A binding site made mostly of β-strands poses an awkward chemical problem when aromatic and aliphatic side chains lie among charged ones. A binder has to cover the greasy parts without stranding the charges away from water. Here that surface belongs to a DUF1398 family protein from Enterobacteriaceae, and the binder is a nanobody. Every structure and outcome below is computed rather than measured.

The target sequence: MEFNEMIHGLFQQVRSKSNFFRFLTDLKHNNVSYYIYFVATGNVKIVTKADTYISMKSHRGLIKINAHASSGLAQIAAKRHFTGITEFDQYCQELARAGVFKWVVDIEDETRHYWSKDNTLLHTENFIKPT

The starting nanobody: QVQLQESGGGLVQPGGSLRLSCAASGSIGRHNIAGWYRQTPGNQRELVATIDSLGNTKYADSLKGRFTISRENAENTVYLQMNSLKPEDTAIYYCKYSFNPNPWERGIYWGQGTQVTVSS

Here is the predicted structure of the unmutated complex.
């Protein structure tokens, strides 16, 4: 199996399974440093520790990113999603309304960083590993 | 485009204190996440602490209360105050800066490391 196909499979599996810890472990074992989720398109860019990358295009419909960014709305959107109130699509819609252009998942830190279009850090959160 | 300079490591007796510094220079975005990690031979780097440009901090559970991370945003410098040091804190300490990645530049930079040795 080619490396690109394996990475793509990992991202598809996390959407159909709720084993996020396994997903992060698999990415770490495959030398992934971080990945970027682009809110407007659903595209993903995966970056390895060797500075190689994989681009994954989404077929999702486009979402308009609000020109005015709000750290407070970004925090609310993330909290609602990770406490189970919203599904992934609603999470993306709420992040777009908050002006989140992209989020970065840092594999080694186990953190997620939310960025506006103008390079402002809107919100940072830590993953809590399931026991 | 970004250079990290760590300092403040060295030899200290058990129970002692050290303050590590990491200065970032080059093309520095004002918004970033900075942190400290440590590594012993044969092991992966482990988180010590992080601080973002919004002031939020995170610490490894085992180090809570002994280590304090802080930053000077105007000087792009992050500090790690280490108190009540124990022999098991002996490691190479690395600083890390995470920026908003773009097509022309990496989002993550690591320092060269500074040795901390806790020994009588």

Numbering runs sequentially along each chain, without antibody conventions. All substitutions are in the nanobody, and each design is compared with the parent sequence, the best one so far.

## CDR2 and CDR3 together

What does D52E/F99W/N100I/P101A do? It brings a large predicted loss, with no reliable pose. In the parent, N100 hydrogen bonds to target K102 and N119, while P101 rests on target Y34, I36 and V104. Isoleucine has no polar side chain and alanine covers less surface, but the changes at 52 and 99 could also be responsible.

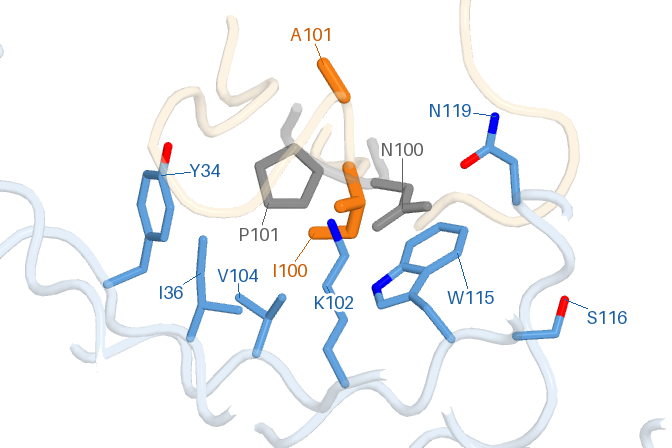
N100I/P101A laid onto the parent's pose near target Y34, I36, K102 and N119, with old side chains gray, new ones orange and target residues blue. Here and below, any dashes link polar atoms that lie close in one sampled model; a bond that most other predictions lack is treated as absent in the text.

## A charge reversal

How does K58D/F99Q fare? Computed binding goes down sharply, and no dependable pose emerges. K58, in CDR2, normally hydrogen bonds to the backbone of target D109 and leans on N126. Aspartate cannot donate that bond and may be repelled by this acidic loop, although F99Q clouds the attribution.

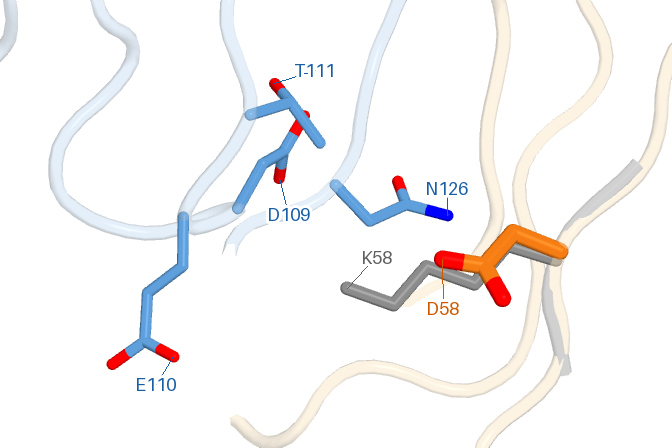
K58D laid onto the parent's pose, beside target D109, E110, T111 and N126.

## An isomer in CDR1

Does I33L make a difference? It scores far below the parent. I33 lies against target H113, and with leucine the complex cannot be placed confidently. The two side chains differ only in where they branch, which suggests that shape matters here beyond hydrophobicity.

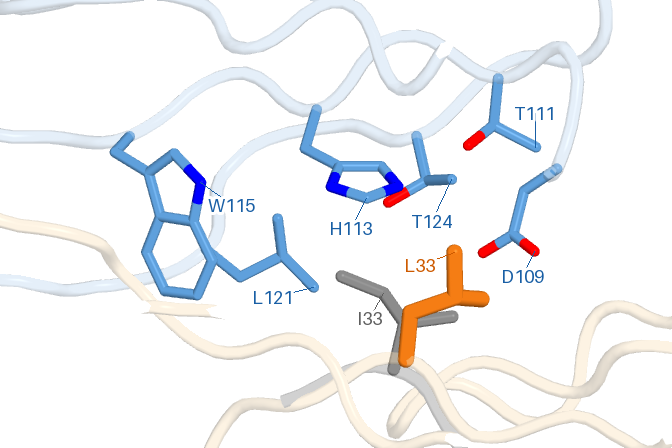
I33L with target T111, H113, W115 and L121.

## An aromatic in CDR3

What about W104L? This is a predicted gain, and the design becomes the parent sequence. Neither tryptophan nor leucine touches the target consistently at this stage, so the contacts do not explain it. Perhaps the smaller residue suits the loop's conformation.

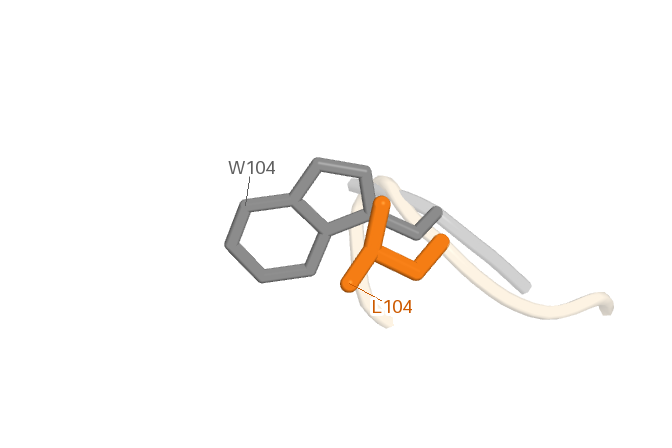
W104L, with no target residue close enough to draw.

## One cation for another

Is R106K an even trade in CDR3? No, computed binding goes down. Lysine keeps arginine's salt bridge to target D51, and the binder's D52 even adds packing on target T124. The cause is unclear, but preserving the charge does not seem to be enough.

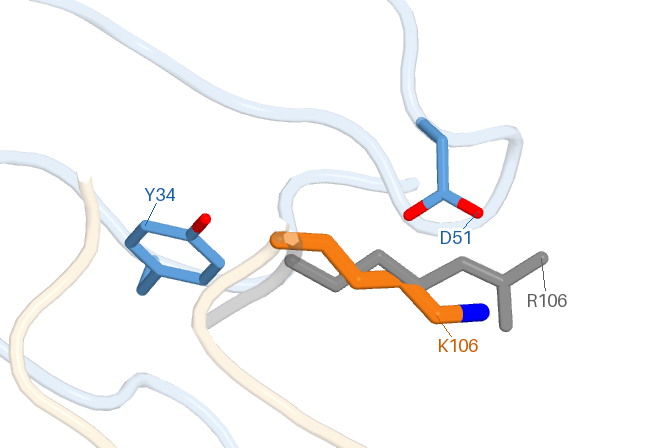
R106K beside target Y34 and D51.

## A methyl group at 107

What follows from G107A in CDR3? The predicted loss is large. Alanine presses on target Y34, which glycine only grazed, but the binder's P101 loses that same ring and K58 loses a hydrogen bond to the backbone of target E110. With the loop arranged this way, the methyl group may displace more useful contacts.

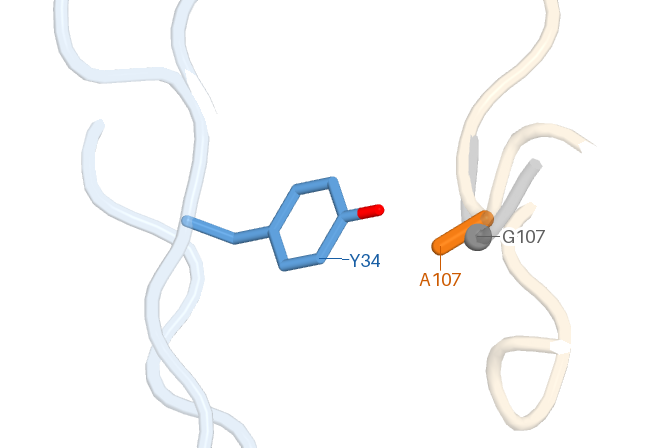
G107A next to target Y34.

## Arginine in CDR2

How does L54R compare? It scores well below the parent. Leucine packs against target L121, whereas arginine hydrogen bonds to target S71 instead, and framework Y37 loses its packing on target E108. An exposed hydrogen bond is probably poor compensation for a hydrophobic contact.

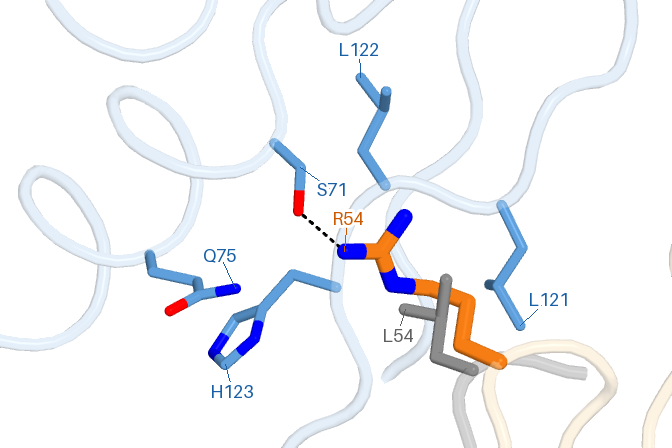
L54R with target S71, Q75, L121, L122 and H123.

## Glycine in CDR1

What happens with N32G? Computed binding drops steeply, leaving no trustworthy pose. N32 only brushes target W115 and L121, so direct contacts explain little. Glycine may loosen the loop that positions H31 and I33.

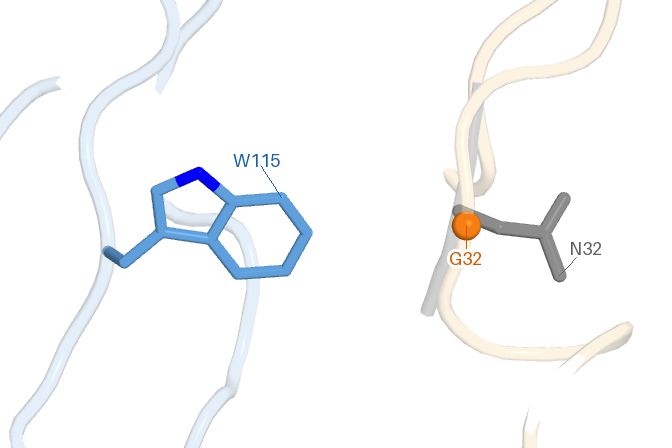
N32G near target W115.

## CDR1 and CDR3 together

Where does H31Y/S98H/P101A/I108V land? Far below the parent. Tyrosine keeps H31's packing on target W115, T120 and L121 but lacks its hydrogen bond to the L121 backbone. Alanine gives up P101's hold on target Y34, I36 and V104. H98 gains a hydrogen bond to target D106, and V108 still meets target Y34. The losses appear to outweigh the new bond, though no substitution is isolated.

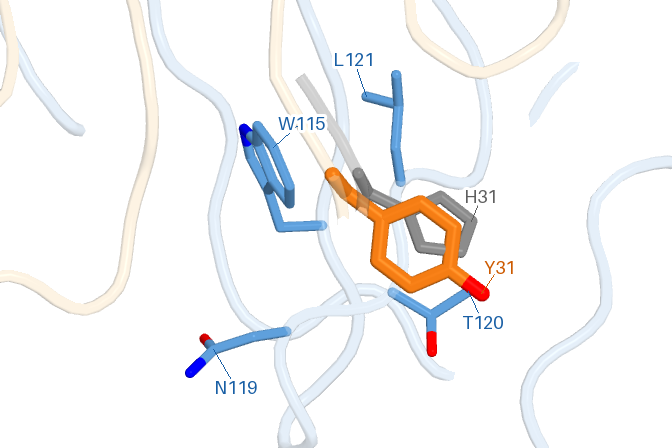
H31Y with target W115, N119, T120 and L121.

## Moving a phenylalanine

What is the effect of F99G/I108F in CDR3? It gives a predicted loss. F108 extends isoleucine's contact with target Y34 to V104 and D106, while position 99 remains marginal. Elsewhere, the binder's I33, Y37 and K58 each lose a contact, so the larger ring or the flexible glycine may shift the whole fit.

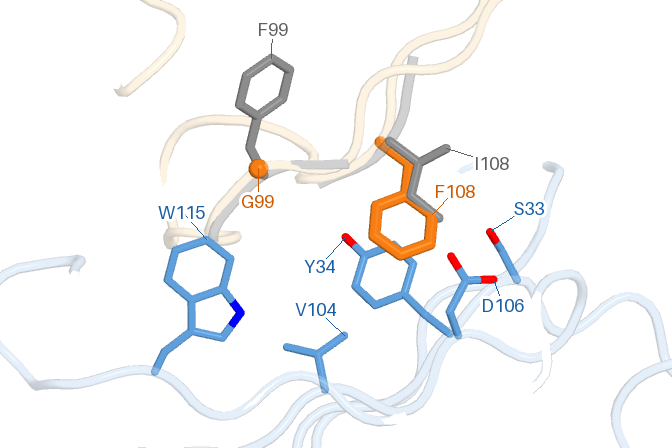
F99G/I108F with target S33, Y34, V104, D106 and W115.

## Aspartates and a proline

How does N56S/S98D/N100D/R106P do? Computed binding falls heavily, and the pose is unresolved. S98 sits by target D106, so an aspartate there could be repelled. Proline also removes R106's salt bridge to target D51. These changes arrive together, so the cause remains uncertain.

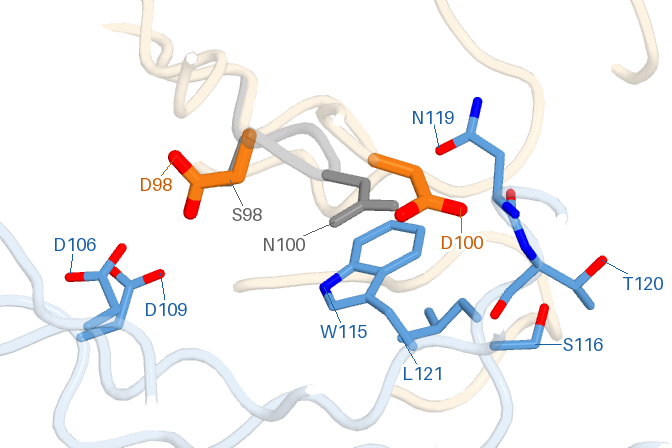
S98D/N100D laid onto the parent's pose, near target D106, D109, W115 and N119.

## Across the three loops

What comes of R30N/D52E/T57N/N100V? A large predicted loss, without a credible pose. R30 and T57 have little contact in this parent, but D52 hydrogen bonds to target T124 and N100 lies against target W115. A longer acid or a β-branched valine might fit poorly, and this design cannot tell them apart.

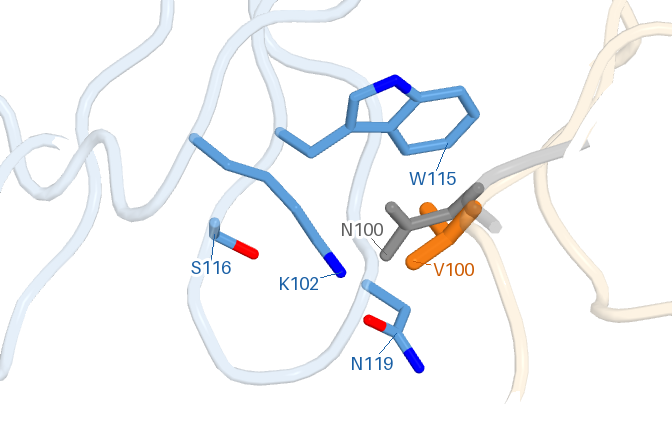
N100V with target K102, W115, S116 and N119.

## Threonine at 58

And S53V/T57N/K58T/I108W? It scores far below the parent, with no settled pose. Threonine is probably too short to replace K58's hydrogen bonds to the backbone of target D109 and E110. Tryptophan might also crowd target Y34, where I108 sits.

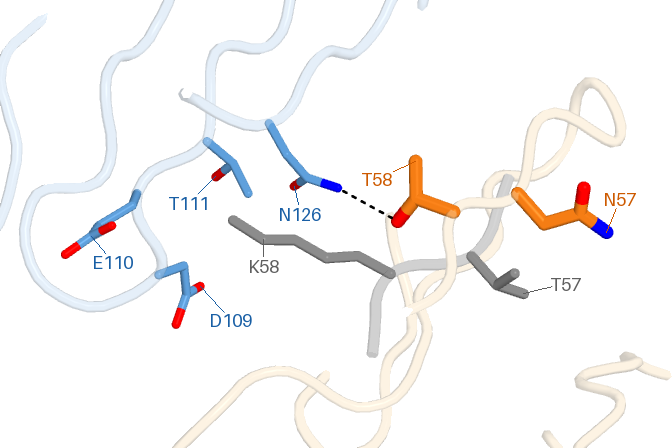
T57N/K58T beside target D109, E110, T111 and N126.

## Alanine and tryptophan in CDR3

What does N100A/R106W change? Computed binding goes up, and this becomes the parent sequence. W106 abandons the salt bridge to target D51, packs on target Y34, I36, V104 and W115, and hydrogen bonds to Y34 through the backbone. A100 loses asparagine's side-chain bonds but meets target N119 through its backbone.

The loop appears to rearrange: P101 leaves target Y34 and I36, while P103 engages target F101, K102 and K117. A broad ring plausibly suits this hydrophobic patch, although the credit belongs to the pair.

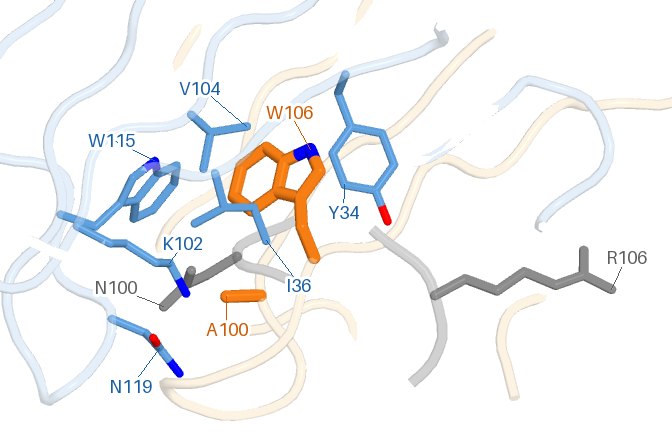
N100A/R106W, with the old binder laid onto the new pose, among target Y34, I36, V104, W115 and N119.

## Proline at 100

How does I28V/A100P/E105D/G107R compare? It is a predicted gain, and all four substitutions are carried forward. P100 trades alanine's backbone hydrogen bond for packing on target W115, and may stiffen CDR3. D105 keeps glutamate's salt bridge to target K45 and backbone bond to target K102.

Positions 28 and 107 make no lasting contact before or after, so the rearranged loop seems to have room at 107. W106 loses target I36, while the binder's Y37, L54 and N56 gain contacts. No single substitution can claim the improvement.

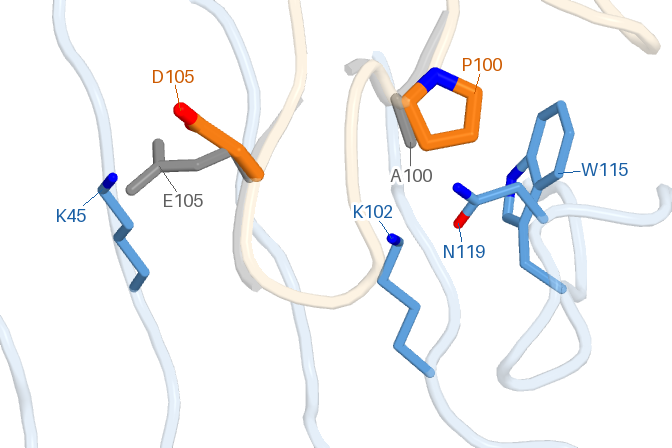
A100P/E105D with target K45, K102, W115 and N119.

## Lysine and glutamine

Does R30K/P103Q move the prediction? Computed binding is essentially unchanged, so the parent stays. In CDR1, lysine keeps the salt bridge R30 now makes with target D118 and its hydrogen bond to target T120, losing the bond to the D118 backbone. Q103 reproduces proline's contacts with target F101, K102 and K117.

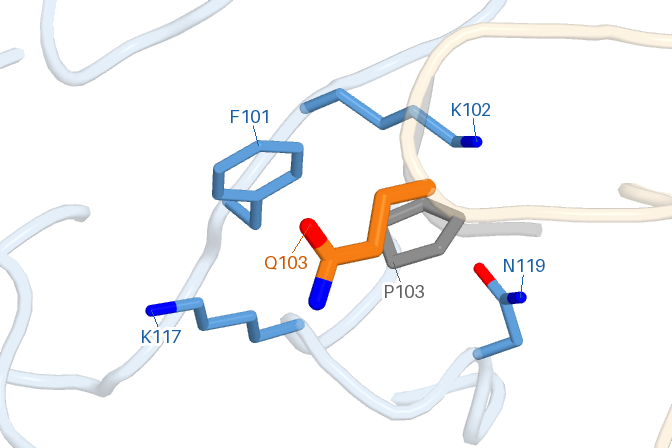
P103Q with target F101, K102, K117 and N119.

## What this target wants

The best design carries I28V/N100P/W104L/E105D/R106W/G107R. It scores far above the starting nanobody, with a confidently predicted interface.

Its sequence: QVQLQESGGGLVQPGGSLRLSCAASGSVGRHNIAGWYRQTPGNQRELVATIDSLGNTKYADSLKGRFTISRENAENTVYLQMNSLKPEDTAIYYCKYSFPPNPLDWRIYWGQGTQVTVSS

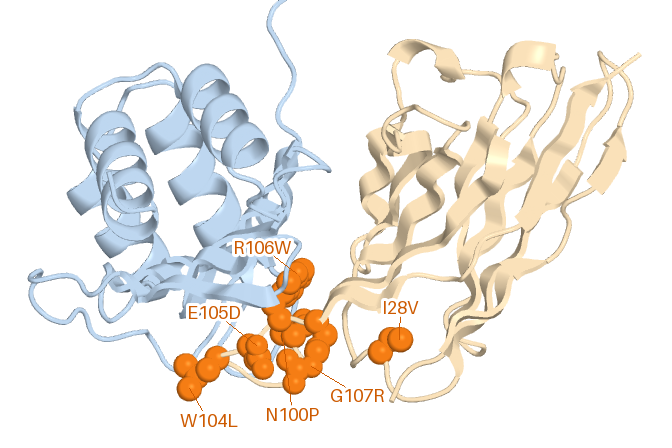
The final complex, with the target pale blue, the binder pale orange and side chains that differ from the start as orange spheres.

The predictions favor hydrophobic cover from CDR3: tryptophan at 106 over target Y34, V104 and W115, with a compact residue at 100. L104 now packs on target F38 and F101, and I108 stays on target Y34. An acid at 105 pairs with target K45, while backbone hydrogen bonds hold target K102.

In the other loops, they favor keeping I33 against target H113 and W115, H31 and L54 against target L121, and D52 bonded to target T124. Cations face the acidic regions: the binder's R45, K58 and K96 meet target D106, E108, D109 and E110, and R30 meets target D118. Positions 30 and 103 appear to allow some variation.

The clearest things to avoid are leucine at 33, glycine at 32, arginine at 54 and, in the original CDR3 arrangement, alanine at 107 or lysine at 106. Replacing K58 or P101 also looks risky, though that evidence comes only from combinations. An added contact is no guarantee of a predicted gain, especially when others are lost around it.